User: How can a nanobody grip a surface where oily and aromatic side chains sit beside acidic groups and exposed loop backbone? The target is an ATP-cone domain-containing protein from Clostridium.

Target sequence: MNIIKKDGRIEEFKIEKLSTSLSNAASDLNFTLNKSYINIIAKDVEETLKSIRKDNGKTSSYEVIGVVIDTLKNEKFSDVLRAYVKYRK

Starting nanobody: DVQLVESGGGLVQPGGSLRLSCAASGFTLGGYILGWFRQAPGKEREFIGAIMWISGSTYYEVSEKGRFTISRDNSKNTLYLQMNSLRPEDTAVYYCAARNFGSGRPGKEYWGQGTLVTVSS

Backbone model:
């Protein structure tokens, strides 16, 4: 799956970059579960994007942000959601 | 006051199945991710997989795909791990753990005391 950046560049979707963004937004706390569970959120976002785009679809940075926000909202992950929105600004 | 209690461990033959339970008391699980971990003697603790409580969406560490199934019963506040096609290498203490992502401050991590699974002839 590829991401179309705002400047028109195309790059490969990398779940590690999403996990890092979520960890930064969550004010990554050094406790045993944080890395594994942040990665689960990132995997859920990736699977949602794949479902929307099916197969070798392209997505955009805007669509990725929207799916992250929806995922966090629907799960009531309000700490991470609040931080993620602030981090984007 | 808030507790996670695992049960369902025991001795099982290779090729057999077990279902582990993790009963949560003292909190509602909306806003949580719950997961399963295991630790074999002399090894580091391994992440097996987790469930996002509200949607019930499950995710697994790649090596455990296909044999283990995570589920939950929201009405009983209980997480499950169904383990099939068990092998001696699955012998370990199995832990459940919970993390809140929905409070105004970082929630605590909660861990059960573990339940022993022994796979042997």
């Amino acid at each position: 799956m590829n991401i179309i950046k705002k400047d028109g560049r195309i790059e490969e979707f990398k779940i590690e970059k999403l996990s890092t963004s979520l960890s930064n937004a969550a004010s990554d706390l050094n406790f045993t579960l944080n890395k594994s569970y942040i990665n689960i959120i990132a995997k859920d976002v990736e699977e949602t994007l794949k479902s929307i785009r099916k197969d070798n679809g392209k997505t955009s940075s805007y669509e990725v942000i929207g799916v992250v926000i929806d995922t966090l909202k629907n799960e009531k992950f309000s700490d991470v959601l609040r931080a993620y929105v602030k981090y984007r600004k | 006051d808030v507790q996670l209690v695992e049960s369902g461990g025991g001795l099982v033959q290779p090729g057999g199945s077990l279902r582990l339970s993790c009963a949560a008391s003292g909190f509602t699980l909306g806003g949580y991710i719950l997961g399963w971990f295991r630790q074999a003697p002399g090894k580091e603790r391994e992440f097996i997989g987790a469930i996002m409580w509200i949607s019930g969406s499950t995710y697994y560490e790649v090596s455990e795909k296909g044999r283990f199934t995570i589920s939950r019963d929201n009405s009983k506040n209980t997480l499950y791990l169904q383990m099939n096609s068990l092998r001696p290498e699955d012998t370990a203490v199995y832990y459940c753990a919970a993390r809140n992502f929905g409070s105004g401050r970082p929630g605590k991590e909660y861990w059960g005391q573990g339940t022993l699974v022994t796979v042997s002839s």

Expert: It has to cover the oily groups while finding partners for polar atoms that lose their water. All structures and outcomes here are model predictions, plausible but untested by experiment. Numbering runs sequentially along each chain, not by an antibody scheme.

User: What do the nanobody mutations R99Q and F101L do? Arg99 rests on target Tyr37, while Phe101 touches target Tyr37, Ile38, Phe77 and Val80.

Expert: Predicted affinity increases, and this mutant becomes the baseline. Gln99 hydrogen-bonds to the target backbone at Thr32 and Asn34, and Leu101 meets target Phe31, Leu33, Phe77 and Val80. An amide plausibly suits that exposed backbone, though neither mutation can be credited alone.

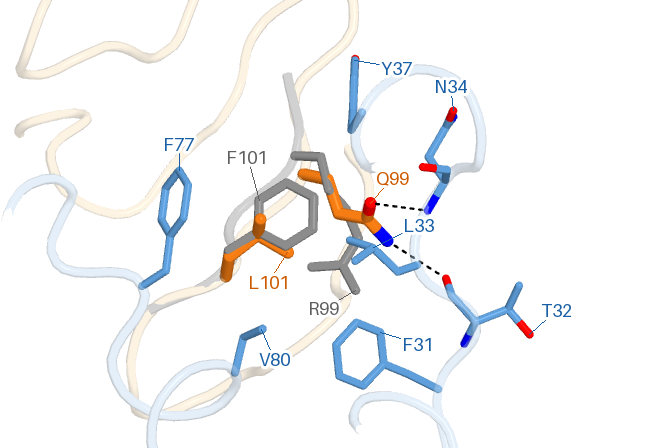
F101L and R99Q, old side chains gray and new orange, with target residues including Thr32, Asn34 and Phe77 in blue. Throughout, dashed lines are the polar contacts of just the one model drawn; the description keeps to bonds found in a majority of the models.

User: What about A98F with G102N? Ala98 grazes target Tyr37, and Gly102 skims the target from Lys76 to Asp79.

Expert: The mutant scores level with the baseline, so neither is kept. Phe98 stays marginal, while Asn102 touches target Lys76 and hydrogen-bonds to Ser78 and Asp79. Losses elsewhere may offset these gains.

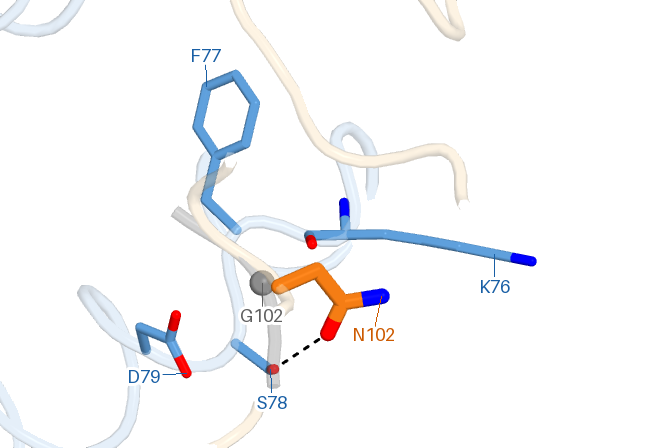
G102N with target Lys76, Phe77, Ser78 and Asp79.

User: And I33W with L34F? In CDR1, Ile33 lies against target Tyr37, Ile40, Ile41 and Phe77, while Leu34 hardly reaches that tyrosine.

Expert: Predicted affinity decreases, and the pair is dropped. Trp33 keeps target Tyr37 but otherwise meets Leu33, Asn34 and Ser36, while the nanobody's Phe34 has no stable contact. Leaving the hydrophobic patch around target Ile41 is a likely cost.

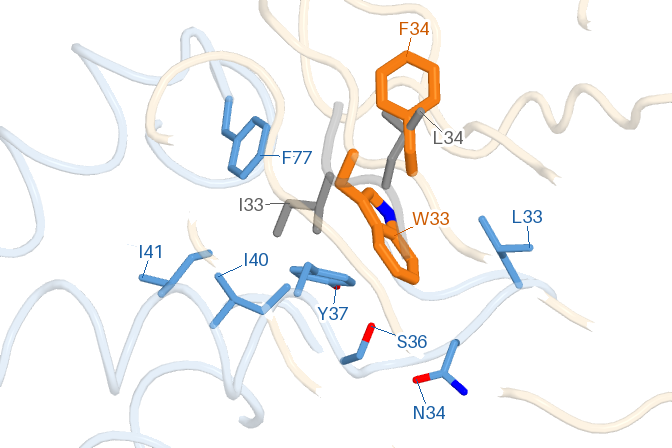
I33W and L34F with target residues including Tyr37, Ile41 and Phe77.

User: How do G31A and G35A fare? The glycine backbones hydrogen-bond to target Glu75 and Tyr37, respectively.

Expert: Predicted affinity is about unchanged, and the baseline stays. Ala31 touches target Lys76 and Phe77, and Ala35 touches target Tyr37. A little extra packing may compensate for the lost hydrogen bonds.

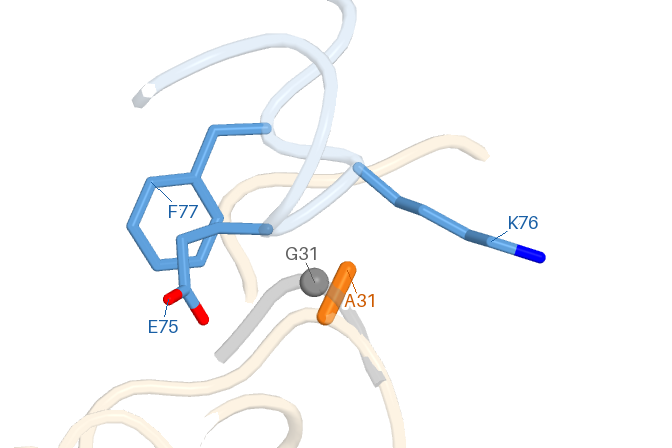
G31A with target Glu75, Lys76 and Phe77.

User: What does Q99P do? Gln99 bonds to the target's loop backbone and leans on its Leu33 and Tyr37.

Expert: It scores below the baseline, so glutamine stays. Pro99 retains only target Tyr37. Proline cannot donate hydrogen bonds, which suggests that the glutamine amide matters here.

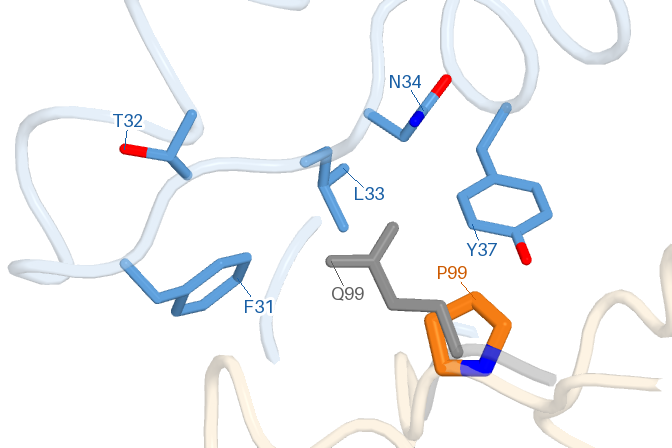
Q99P with target residues including Thr32, Asn34 and Tyr37.

User: What about I33W alone, at the contact with target Tyr37, Ile40, Ile41 and Phe77?

Expert: Predicted affinity decreases sharply, and Ile33 is retained. Trp33 touches only target Tyr37, which loses its bond to the nanobody's Ala97 backbone. The rigid indole probably cannot fit where isoleucine does. The contacts don't explain the milder loss alongside L34F.

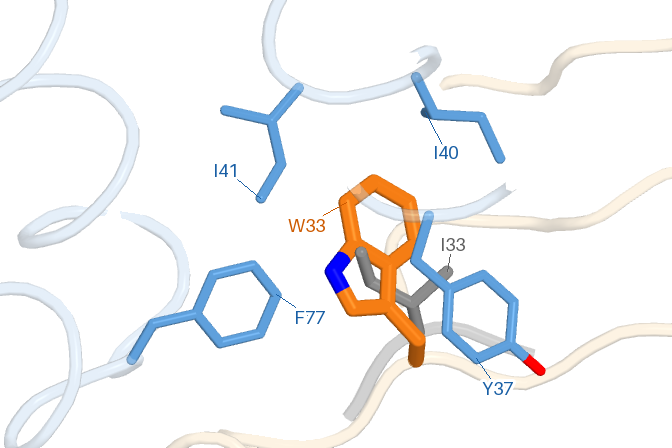
I33W with target Tyr37, Ile40, Ile41 and Phe77.

User: And S57K? Ser57, in CDR2, hydrogen-bonds to target Asp44.

Expert: This mutant scores above the baseline and replaces it. Lys57 forms a salt bridge with target Asp44, probably giving this acidic patch a positive partner it lacked.

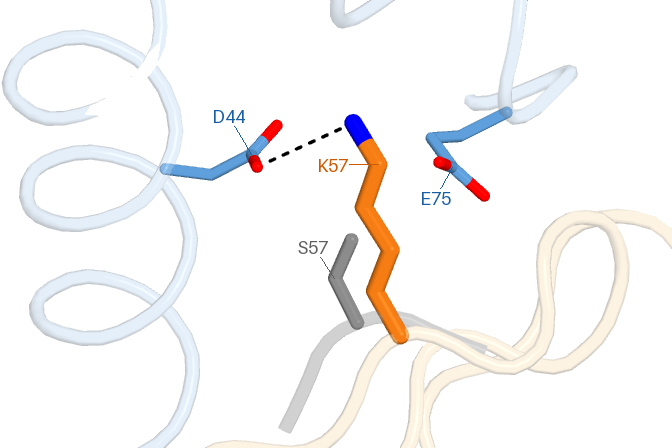
S57K with target Asp44 and Glu75.

User: How about I33M with M52K? Ile33 touches target Tyr37, Ile41 and Phe77, and Met52 spans target Ile40, Ile41, Asp44, Glu75 and Phe77.

Expert: The pair scores below the baseline and is set aside. Met33 meets target Tyr37, Ile40 and Phe77. Lys52 makes salt bridges with target Asp44 and Glu75 but leaves the isoleucines. Those bridges may not repay the lost packing and the cost of partly burying a charge.

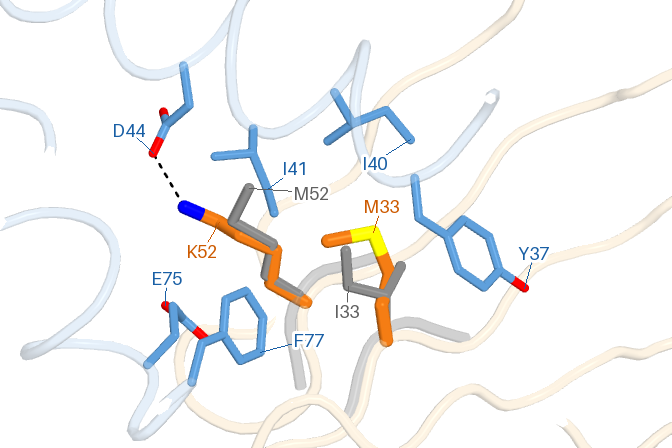
M52K and I33M with target residues including Ile41, Asp44 and Glu75.

User: What do Y59K and L101W do? Tyr59 touches target Ile40 and Lys43 and hydrogen-bonds to Asp44. Leu101 now rests on target Phe77 and Val80.

Expert: Together they increase predicted affinity, and both carry forward. Lys59 forms salt bridges with target Asp44 and Glu47. Trp101 reaches target Leu33, Tyr37, Ile38, Ile41, Leu72, Phe77 and Val80. Charge pairing and a better-filled hydrophobic pocket could each contribute.

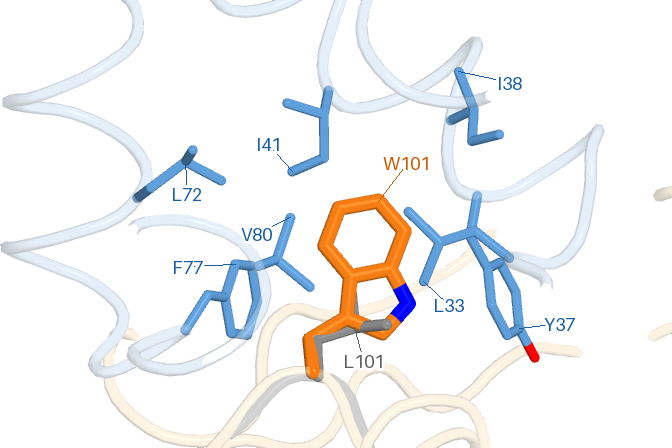
L101W with target residues including Ile38, Leu72, Phe77 and Val80.

User: And G35R with S55R? The Gly35 backbone bonds to target Tyr37, and Ser55 bonds to target Glu75.

Expert: The mutant scores far below the baseline and is discarded. No reliable binding arrangement emerges, so contacts cannot explain it. Arginine at position 35 might crowd target Tyr37, but either mutation could be responsible.

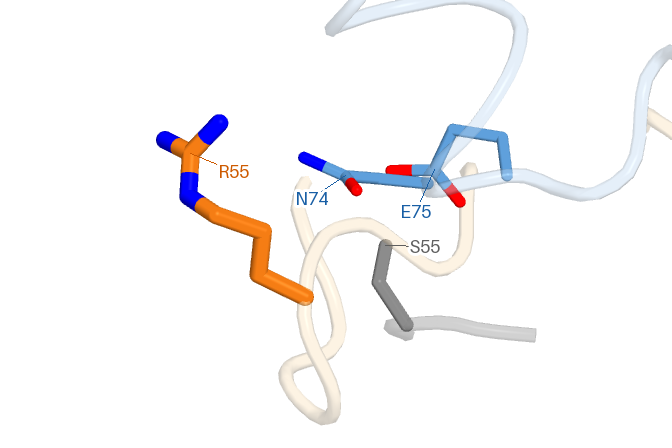
S55R laid onto the earlier design's pose, with target Asn74 and Glu75.

User: What about I54W with S103R? Ile54 lies on target Glu75 and Lys76, and Ser103 has a backbone hydrogen bond with target Ser78.

Expert: Predicted affinity decreases steeply, so neither is adopted. The nanobody's placement is too uncertain to show which larger side chain is the problem.

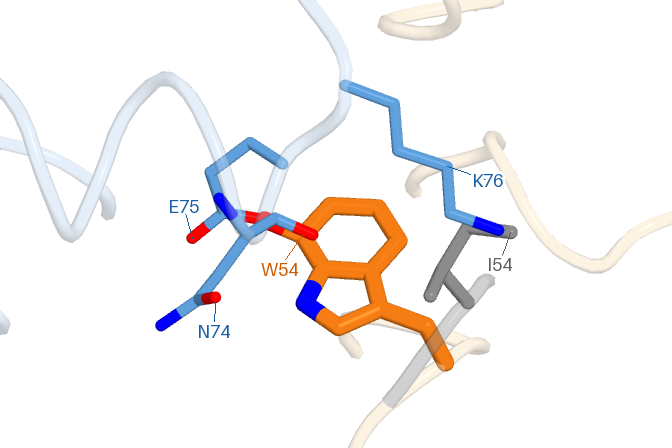
I54W with target Asn74, Glu75 and Lys76.

User: What happens with the reversal K57S, given Lys57's salt bridge to target Asp44?

Expert: Predicted affinity holds about steady, and the baseline keeps Lys57. Ser57 makes no lasting contact. With Lys59 now also pairing with target Asp44, one lysine may be enough.

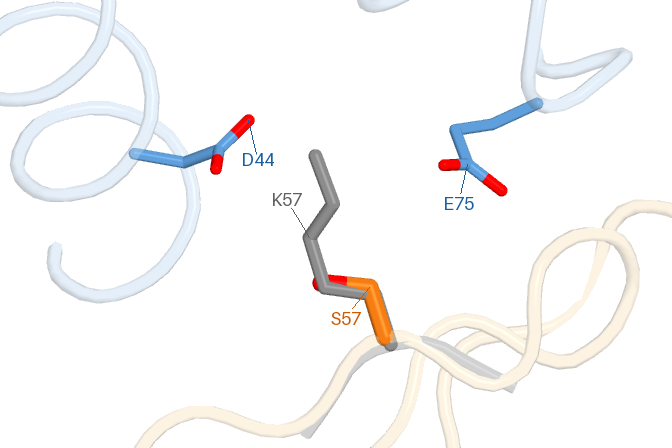
K57S with target Asp44 and Glu75.

User: And G31Q with L34M? Gly31 brushes target Glu75, Lys76 and Phe77, and Leu34 grazes target Tyr37.

Expert: The mutant scores about even with the baseline, which stands. Both new side chains remain on the fringe, probably too loosely engaged to matter.

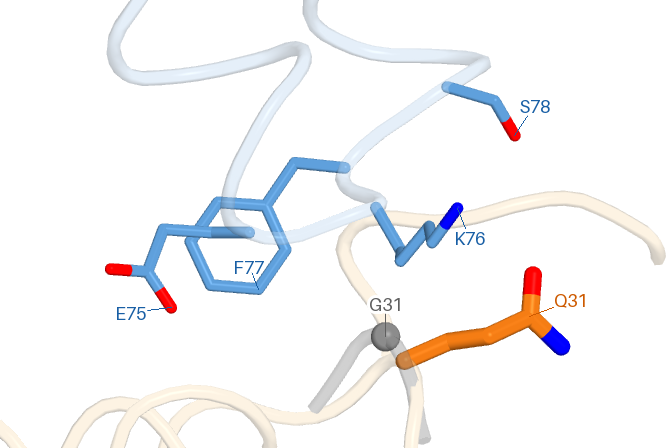
G31Q with target Glu75, Lys76, Phe77 and Ser78.

User: How does G35F fare, where the glycine backbone bonds to target Tyr37?

Expert: There is a large decrease in predicted affinity, so glycine stays. Phe35 touches target Tyr37, but the nanobody's framework loses packing: Phe37 leaves target Ser36 and Tyr37, and Phe47 leaves target Ile40. There seems to be room for alanine here, but not for a ring.

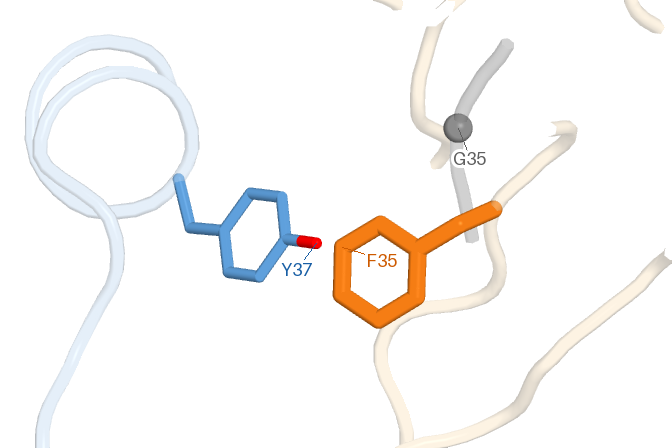
G35F with target Tyr37.

User: What about I33E? Ile33 sits against target Tyr37, Ile41 and Phe77.

Expert: It scores far below the baseline and is dropped. The nanobody shifts, Glu33 meets target Leu33, Asn34 and Tyr37, and Gly35 loses its bond to that tyrosine. The oily patch probably cannot accommodate a carboxylate.

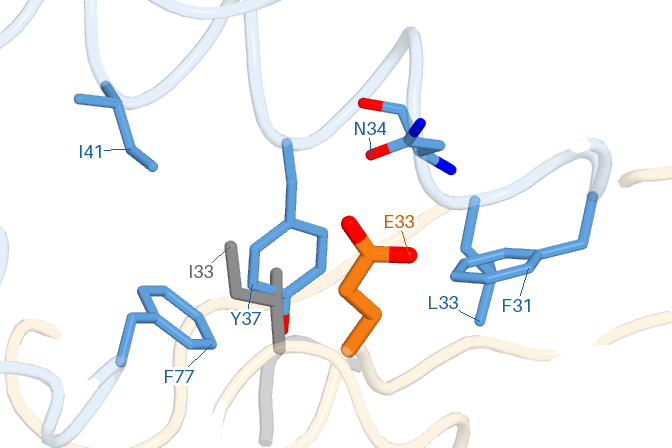
I33E with target residues including Leu33, Tyr37, Ile41 and Phe77.

User: And Y32L? Tyr32 makes only glancing contact with target Phe77.

Expert: Predicted affinity hardly moves, and the baseline is unchanged. Leu32 is just as peripheral, suggesting that the ring adds little to the interface.

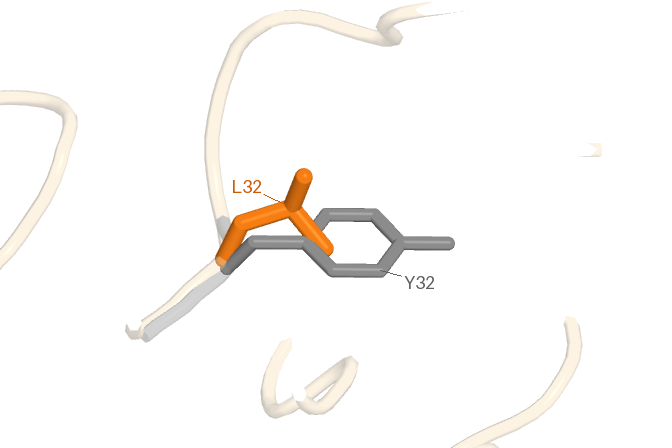
Y32L, with no target residue close enough to draw.

User: What does I33M do alone, at the contact with target Tyr37, Ile41 and Phe77?

Expert: It roughly ties the baseline, so Ile33 stays. Met33 keeps those contacts and adds target Ile40, so a flexible hydrophobic chain apparently fits. This points to M52K as the likelier liability in the earlier pair, although the baseline has since changed.

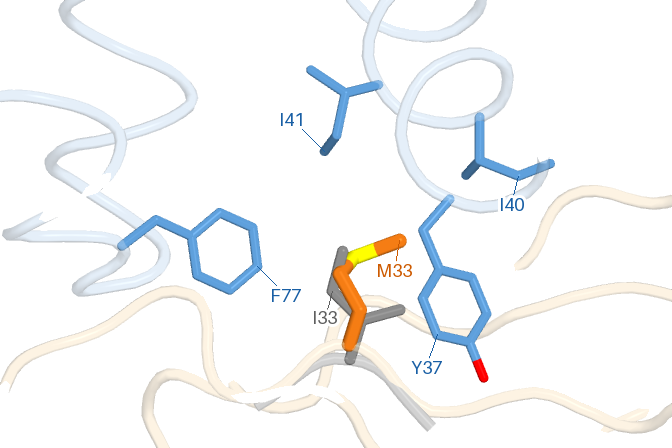
I33M with target Tyr37, Ile40, Ile41 and Phe77.

User: How about L34W with G102L? Leu34 scarcely meets target Tyr37, and Gly102 skims target Lys76 through Asp79.

Expert: Predicted affinity decreases, and neither is kept. Trp34 stays marginal, while Leu102 touches target Lys76 and bonds backbone to backbone with Asp79. Backbone bonds from Trp101 to target Val80 and from Ser103 to target Ser78 disappear. CDR3 may be seated less well, though the two mutations' effects cannot be separated.

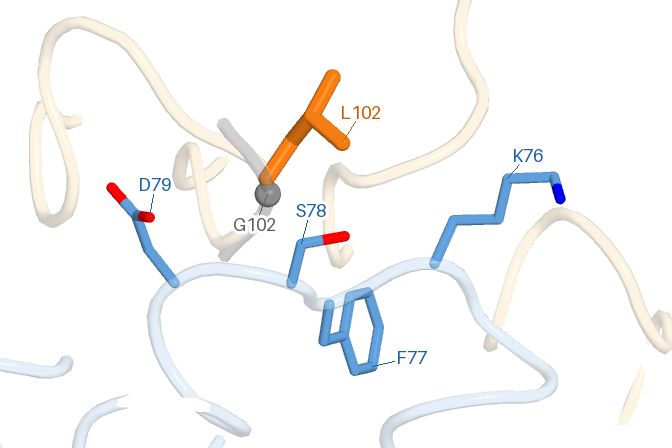
G102L with target Lys76, Phe77, Ser78 and Asp79.

User: Which design comes out best overall?

Expert: The one carrying S57K, Y59K, R99Q and F101W. It scores far above the start, and its interface is predicted with confidence.

Its sequence: DVQLVESGGGLVQPGGSLRLSCAASGFTLGGYILGWFRQAPGKEREFIGAIMWISGKTKYEVSEKGRFTISRDNSKNTLYLQMNSLRPEDTAVYYCAAQNWGSGRPGKEYWGQGTLVTVSS

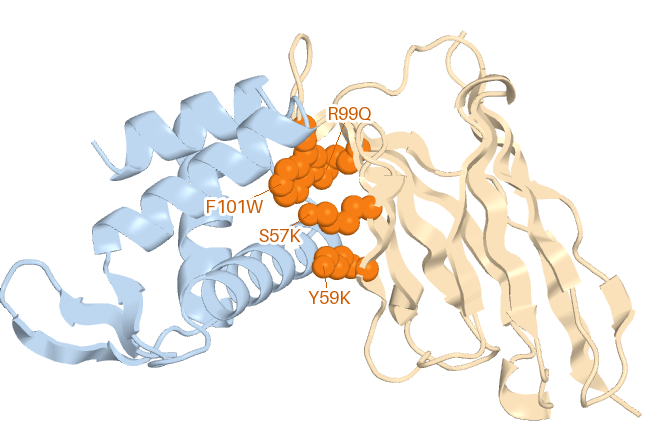
The final complex, target pale blue and nanobody pale orange, with side chains that differ from the start as orange spheres.

User: So what does this target want from a binder?

Expert: The predictions favor hydrophobic side chains sized to their places around target Tyr37, Ile41 and Phe77. On the nanobody, that means isoleucine or methionine at 33, methionine at 52 and a very small residue at 35, which appears to let framework Phe37 and Phe47 reach the target helix. Tryptophan at 101 fills the pocket toward target Leu72, though its gain comes jointly with Y59K.

Around that core, they favor a hydrogen-bond donor such as Gln99 for the target backbone at Thr32 and Asn34, and lysine at 57 or 59 for the acidic patch around target Asp44. The best design also keeps Ser55 bonded to target Glu75, and its CDR3 backbone paired with target Ser78 and Val80.

They disfavor tryptophan or negative charge at nanobody position 33, bulk at 35, proline at 99 and probably lysine at 52. Changes at the peripheral positions 31, 32, 34, 98 and 102 bring no predicted gain.